# Substitutions in a minibinder against archaeal translation initiation factor 1A

The target is translation initiation factor 1A from Archaea.

Target sequence: MFKKKVRAKDKSKRNSPRPGNSNEVVRVRVPREGEVIGIVEQRVGANRMIVKCLDENERNCRIPGSMRRRLWIRPGDTVIVKPWEFDGDRRGDLIFKYTPAAIDWLKRKGYIKEIVSEF

Starting binder: SSKAAKEMLRKMRKFLALVKRFGSKNRFNEFKSILNAFVKWAAKEKDKKLIERQIKHVEESMKDLSEEILAEISEKDKKEFEKLLKQIQ

In silico complex, binder last:
């Protein structure tokens, strides 16, 4: 069992996230209110992906330009989706991509069990 | 406001015609679905700030789809598509 990660919240991480290192588990971004975790199923356009989300909705998600240019989103990736205010059961924005280490953390903490087992 | 939503719907309908003419069938069906969902939602929504935020999502979707279409069409069609896009604004 992997543990013993003393991750002190520095008194104030005001403007700069502390650089992680490859040997430590850092705090993993969890979905905020109104956000949902999902697994990318397939690309359906240059900027669009179908994402199977934890709330069992399958959403056509837009990839914002800043993310598209900086991150390669592929089928199988675990992501955070922000559903749109209209048609949000079917549409959203893909706003974050997890690393493999973060996915392992999410599994151990119980945030993603059903989606991972089906994928 | 309802005026902003009506103006966005006008732009969306004009853009949908361009997607039909220059884009793929899949792109047309996708934007048509967005337009239909926006119409239904905007008819019931009264919160101006929500409407304005969702208008921004629609605008960004139109921009992204325009870039995808431009990357796929001939140089002749590209010049005409860009001209017609300016007329929607």

All structures and binding effects described here come from computational prediction, not measurement.

## Trial 1: I34→M

Q: Binder I34, on helix 2, rests against target W84, F86 and R91. Is the I34→M variant predicted to bind worse?

A: No, far better, and it becomes the parent, the design that later substitutions build on. M34 touches the same residues, so its longer, more flexible side chain may simply fit them more closely.

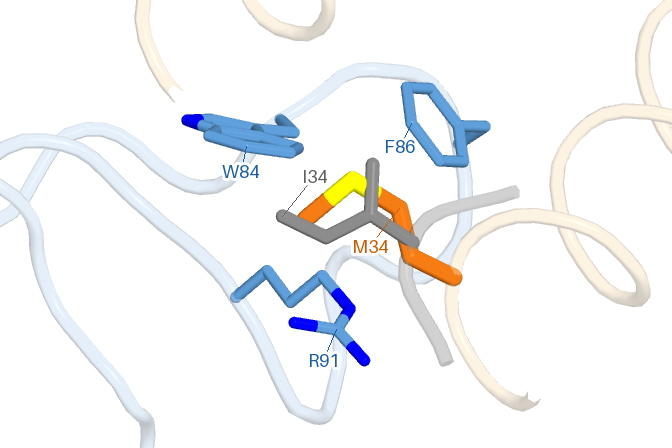
I34→M beside target W84, F86 and R91, with the old side chain gray, the new one orange and target residues blue. Only one of the repeated predictions is pictured each time, with dashes for its possible hydrogen bonds; a bond that most other predictions lack is treated as absent in the text.

## Trial 2: F38→Q, H57→N, E68→Q

Q: Binder F38 (helix 2) touches target F86. On helix 3, H57 touches target W84, while E68 bonds to the target's A46 backbone and pairs with R48. What's the verdict on F38→Q, H57→N and E68→Q?

A: Unfavorable: predicted binding is far weaker, so the parent stays. The variant cannot be placed reliably on the target. Losing two rings and a charge together may remove too much support.

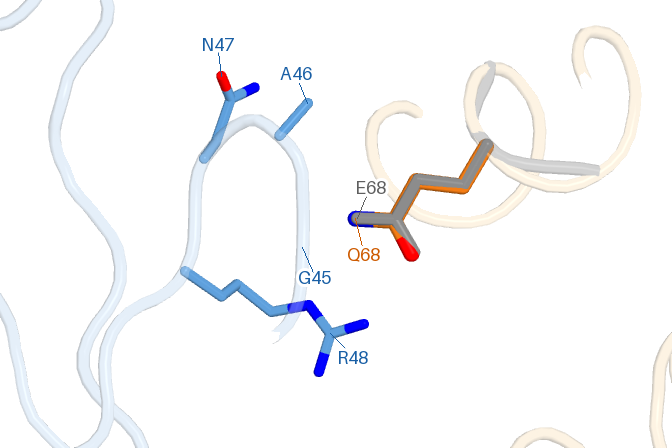
E68→Q near target G45, A46, N47 and R48, with the variant overlaid on the parent's pose.

## Trial 3: E30→V, E60→R

Q: Binder E30 (helix 2) and E60 (helix 3) form salt bridges with target R91 and R62, respectively. Do E30→V and E60→R render the binder less effective?

A: Yes, predicted binding weakens, and neither is kept. V30 only grazes target R91, and R60 puts positive charge beside target R62. Either change could be responsible.

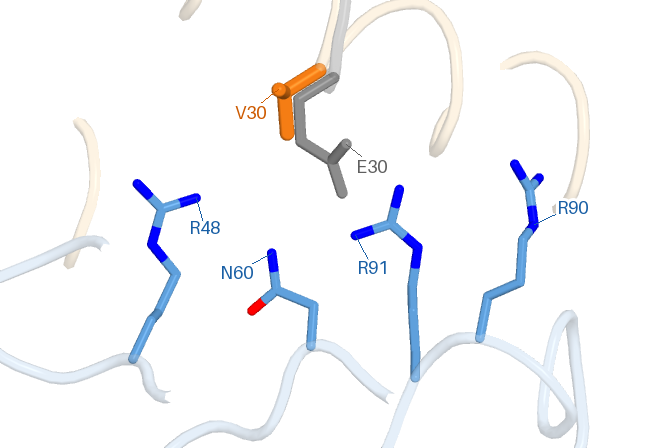
E30→V with target R48, N60, R90 and R91.

## Trial 4: E30→D, Q54→L, E60→R

Q: Binder E30 and E60 pair with those same arginines, while Q54 (helix 3) hydrogen-bonds to target E85 and touches F86. Can I order E30→D, Q54→L and E60→R without worrying about binding?

A: No, binding is expected to drop sharply, so the parent stays. D30 pairs with target R48 and R91, but L54 loses its hydrogen bonds. R60 pairs with target D93 yet sits near R62. The lost bonds and repulsion may outweigh the gains.

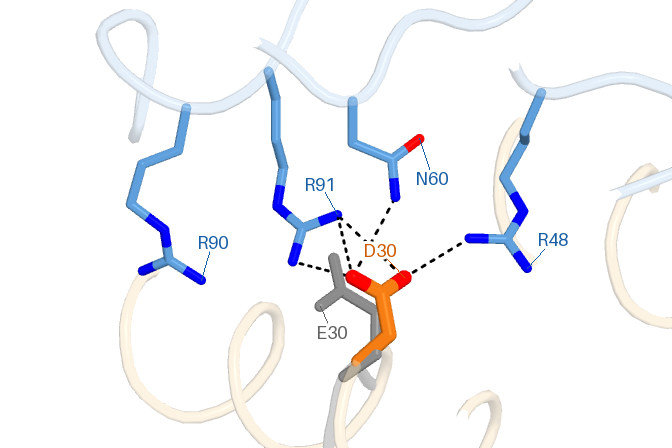
E30→D with target R48, N60, R90 and R91.

## Trial 5: A37→I, D64→N

Q: Binder A37 (helix 2) lies against target F86 and D87. Binder D64 (helix 3) hydrogen-bonds to target N47 and pairs with R62. Will the A37→I, D64→N variant bind worse?

A: Yes, far worse in the prediction, and it is dropped. No reliable binding arrangement emerges. Crowding at position 37 and lost charge at 64 are both plausible causes.

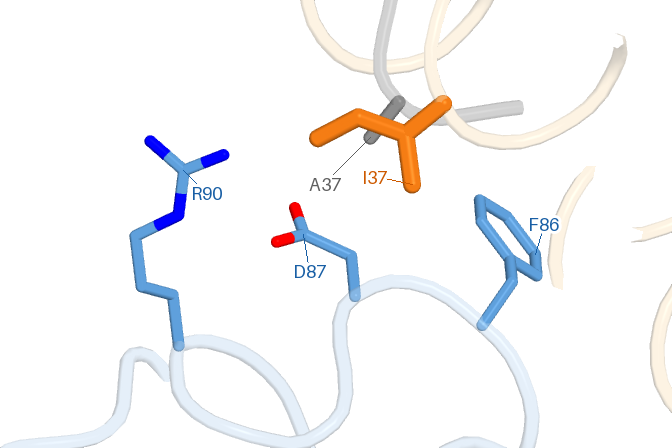
A37→I near target F86, D87 and R90.

## Trial 6: V39→K, L65→Y

Q: Neither binder V39 (helix 2) nor L65 (helix 3) consistently touches the target. What's the verdict on V39→K with L65→Y?

A: Favorable: predicted binding is stronger, making this the parent. K39 stays out of the interface, while Y65 lies against target R48, and D64 stops leaning on target N47. An aromatic ring suits arginine's flat, charged end, though the tyrosine's contribution is not isolated.

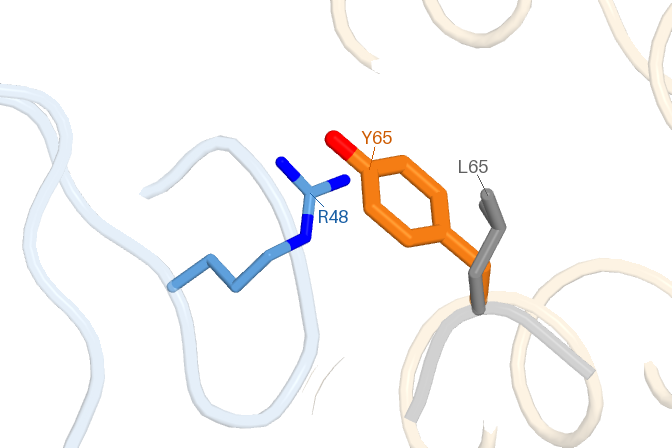
L65→Y beside target R48.

## Trial 7: E30→L, F38→W

Q: Binder E30 now pairs with target R48 and makes a backbone hydrogen bond with R91. Binder F38 touches target F86. Do E30→L and F38→W make the binder less effective?

A: Yes, predicted binding is much weaker, and both are discarded. L30 merely brushes target N60 and R91, while W38 still meets target F86. Lost charge or excess bulk may outweigh new bonds from binder R53 and H57 to target E85 and W84.

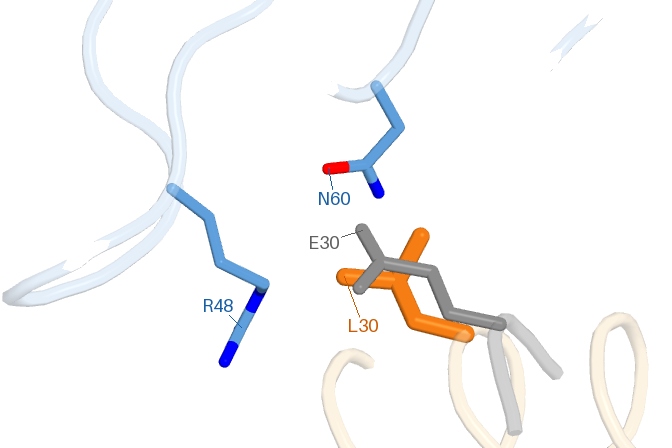
E30→L near target R48 and N60.

## Trial 8: D64→W

Q: Binder D64 forms salt bridges with target R62 and R68. Can I order D64→W without risking binding?

A: No, computed binding falls steeply, so D64 stays. W64 lies against target R48 and R62, but the binder shifts, and its Q54, Y65 and E68 all lose contacts. The large, neutral ring probably cannot fit where the small acid does.

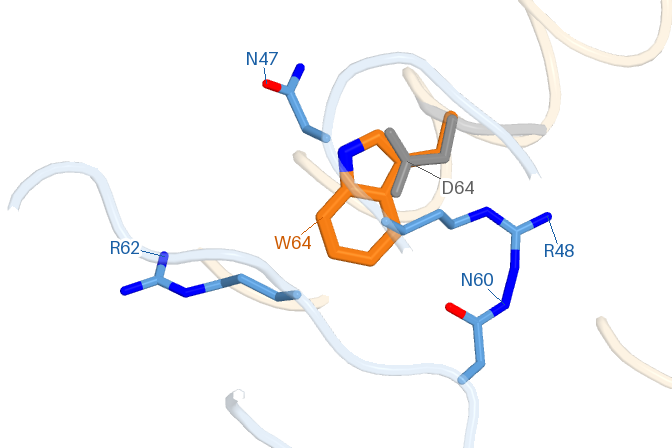
D64→W with target N47, R48, N60 and R62, with the parent overlaid on the new pose.

## Trial 9: V58→I, E60→M

Q: On binder helix 3, V58 touches target F86 and E60 pairs with target R62. Is the V58→I, E60→M variant going to bind worse?

A: Yes, predicted binding is worse, and the parent stays. Both residues keep their partners, but M60 trades a salt bridge for packing. That trade, or extra bulk beside target F86, could explain it.

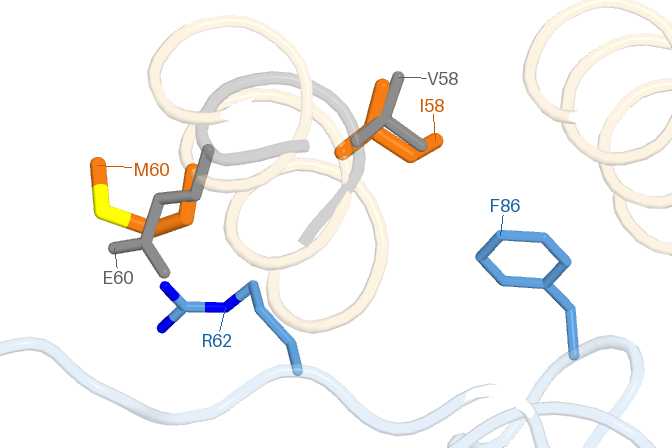
E60→M and V58→I with target R62 and F86.

## Trial 10: M34→D

Q: Binder M34 nestles against target W84, F86 and R91. What's the verdict on M34→D?

A: Unfavorable: modelled binding is weaker, so M34 stays. D34 gains salt bridges with target R90 and R91, but leaves the aromatic rings and approaches the target's negative D87. Nonpolar packing apparently matters more here than charge pairing.

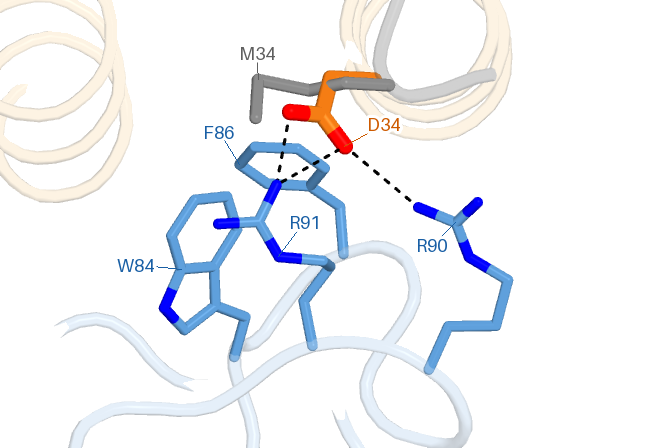
M34→D among target W84, F86, R90 and R91.

## Trial 11: H57→M

Q: Binder H57 rests on target W84. Does H57→M render the binder less effective?

A: No, it is predicted to be about equally effective, and the parent stays. M57 also rests on W84, suggesting that either side chain can cover this ring. Binder D64 loses its salt bridge to target R62, and E68 its bond to target A46, at no evident net cost.

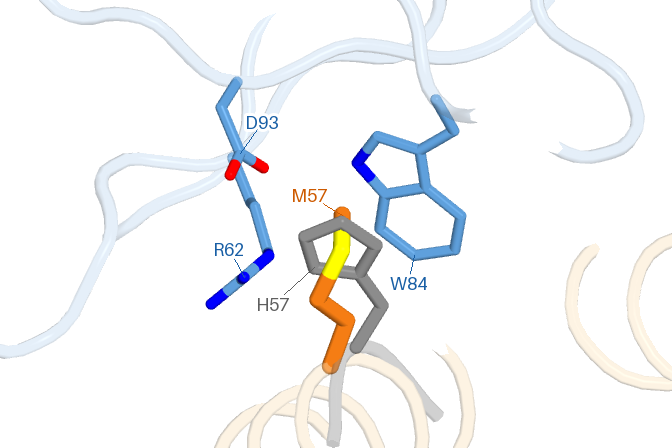
H57→M near target R62, W84 and D93.

## Trial 12: E30→Q

Q: Binder E30 pairs with target R48 and has a backbone bond to R91. Can I order E30→Q without losing binding?

A: No, binding is predicted to drop, so E30 stays. Q30 keeps the backbone bond, but the salt bridge becomes a hydrogen bond. Because the side chains are similar in size, the charge itself probably matters.

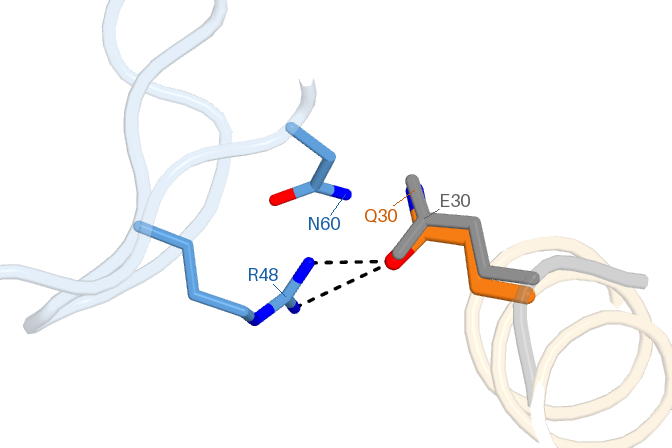
E30→Q beside target R48 and N60.

## Trial 13: L50→I, Q54→K, Y65→F

Q: On binder helix 3, L50 touches target E85, Q54 bonds to that residue's backbone, and Y65 lies against target R48. Will the L50→I, Q54→K, Y65→F variant bind worse?

A: Yes, far worse by prediction, and it is dropped. Binder K54 and R53 gain salt bridges to E85, but the backbone bond disappears, and I50 and F65 scarcely reach their partners. Added charge pairs seem unable to offset the looser fit.

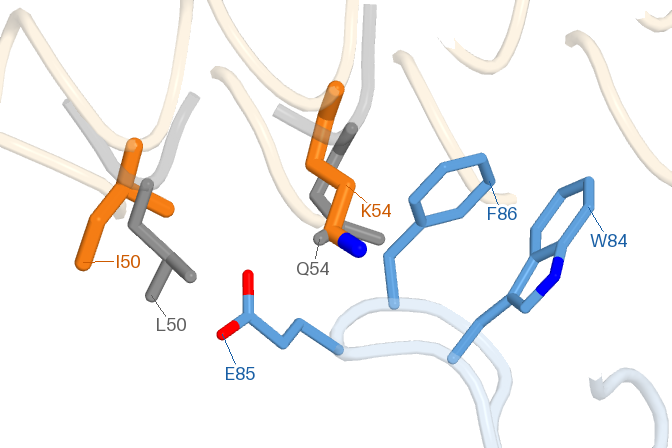
Q54→K and L50→I with target W84, E85 and F86.

## Trial 14: F38→I

Q: Binder F38 sits against target F86. What's the verdict on F38→I?

A: Unfavorable: predicted binding is far weaker, so F38 stays. I38 still touches F86, so the contacts alone do not explain the loss. A branched side chain may be a poor replacement for ring-to-ring packing.

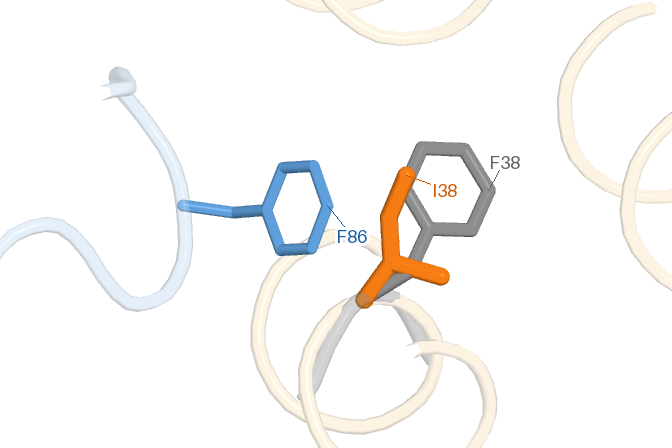
F38→I beside target F86.

## Trial 15: R27→Q, E60→G, E82→N

Q: Binder R27 (helix 2) sits near target R48, E60 pairs with target R62, and E82 (helix 4) has no lasting target contact. Do R27→Q, E60→G and E82→N make the binder less effective?

A: No, predicted binding improves, and this becomes the parent. Q27 only brushes R48, and G60 makes a backbone hydrogen bond with R62. Binder D64 regains packing against target N47, while E30 loses its bond to target R91. Relief of arginine–arginine repulsion may help, but no substitution is tested alone.

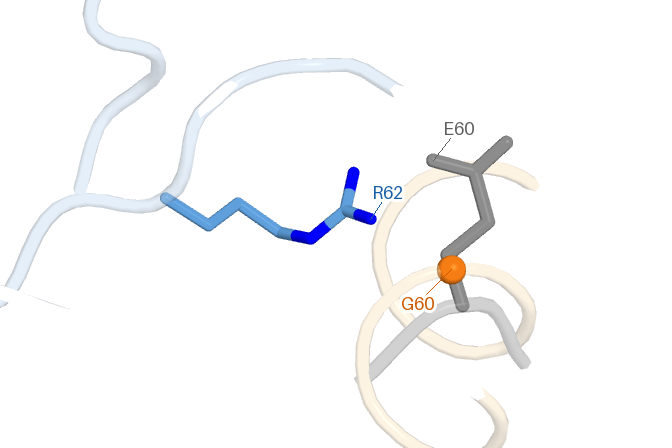
E60→G beside target R62.

## Trial 16: M34→L, L50→Q, D64→L

Q: Binder M34 touches target W84, F86 and R91, L50 touches target E85, and D64 bonds to target N47 and R62. Can I order M34→L, L50→Q and D64→L without worrying about binding?

A: No, a large drop is predicted, and the parent stays. L34 keeps the same neighbors and Q50 hydrogen-bonds to E85, but L64 offers only packing. Binder Q54 and G60 also lose backbone hydrogen bonds. These polar losses may contribute.

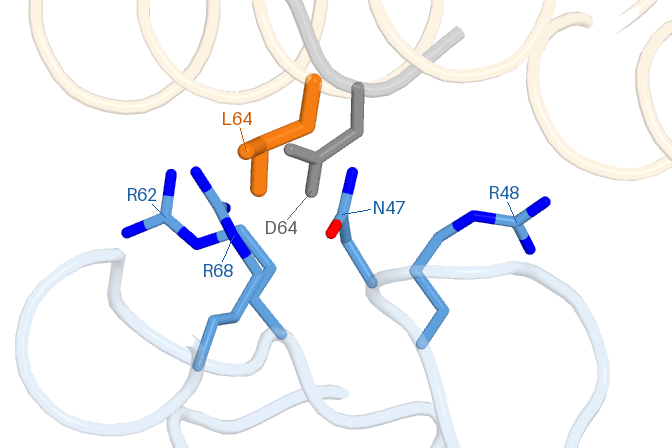
D64→L with target N47, R48, R62 and R68.

## Trial 17: Q54→Y, D64→A, E68→P

Q: Binder Q54 bonds to the backbone of target E85 and F86, D64 to target N47 and R62, and E68 to target A46 and R48. Will the Q54→Y, D64→A, E68→P variant bind worse?

A: Yes, modelled binding is far worse, and it is discarded. Y54 keeps the E85 bond and reaches target W84, but A64 merely touches target R48 and P68 loses contact. Removing two acids probably hurts, and proline may distort helix 3.

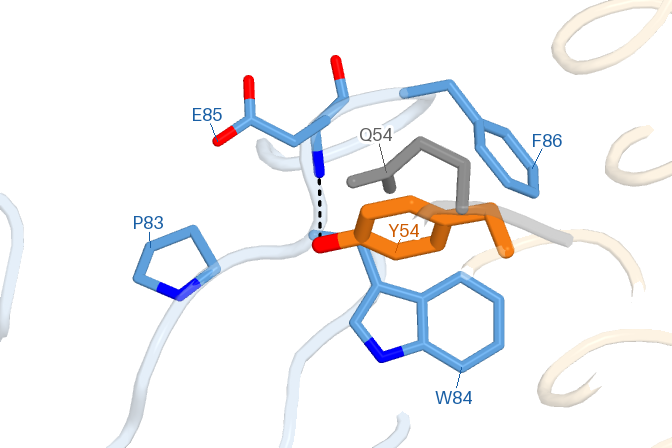
Q54→Y with target P83, W84, E85 and F86.

## What this target wants from a binder

The best design, from trial 15, carries R27→Q, I34→M, V39→K, E60→G, L65→Y and E82→N. It is predicted to bind far better than the starting binder.

Final binder: SSKAAKEMLRKMRKFLALVKRFGSKNQFNEFKSMLNAFKKWAAKEKDKKLIERQIKHVEGSMKDYSEEILAEISEKDKKEFNKLLKQIQ

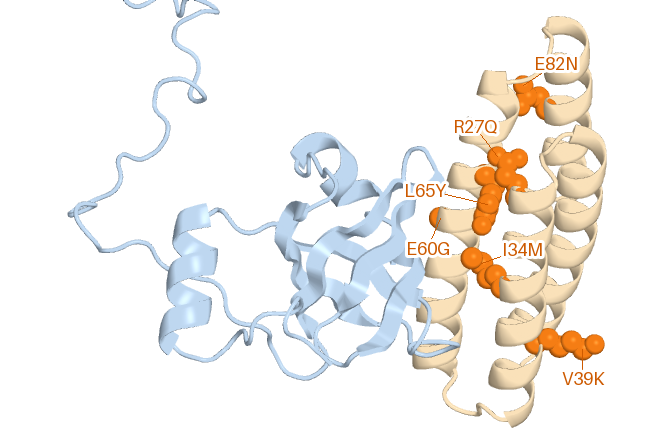
The final complex, with the target pale blue, the binder pale orange and side chains that differ from the start as orange spheres.

The predictions favor close, largely nonpolar packing around target W84 and F86. Methionine at binder position 34 and phenylalanine at 38 have the clearest support, while 57 accepts histidine or methionine. Binder A37, W41, L50 and V58 complete this patch, and Q54 bonds to the target backbone.

Facing the target's arginines, the predictions favor acids at binder position 30 and probably at 64 and 68, with E67 also forming a salt bridge. Tyrosine at 65, a neutral residue at 27 and glycine at 60 are favored only as parts of combined substitutions.

The predictions argue against an acid at 34, isoleucine at 38, neutralizing 30, a bulky ring at 64 and, less certainly, arginine at 60. An added salt bridge is no guarantee of better predicted binding when packing or backbone bonds are lost along with it.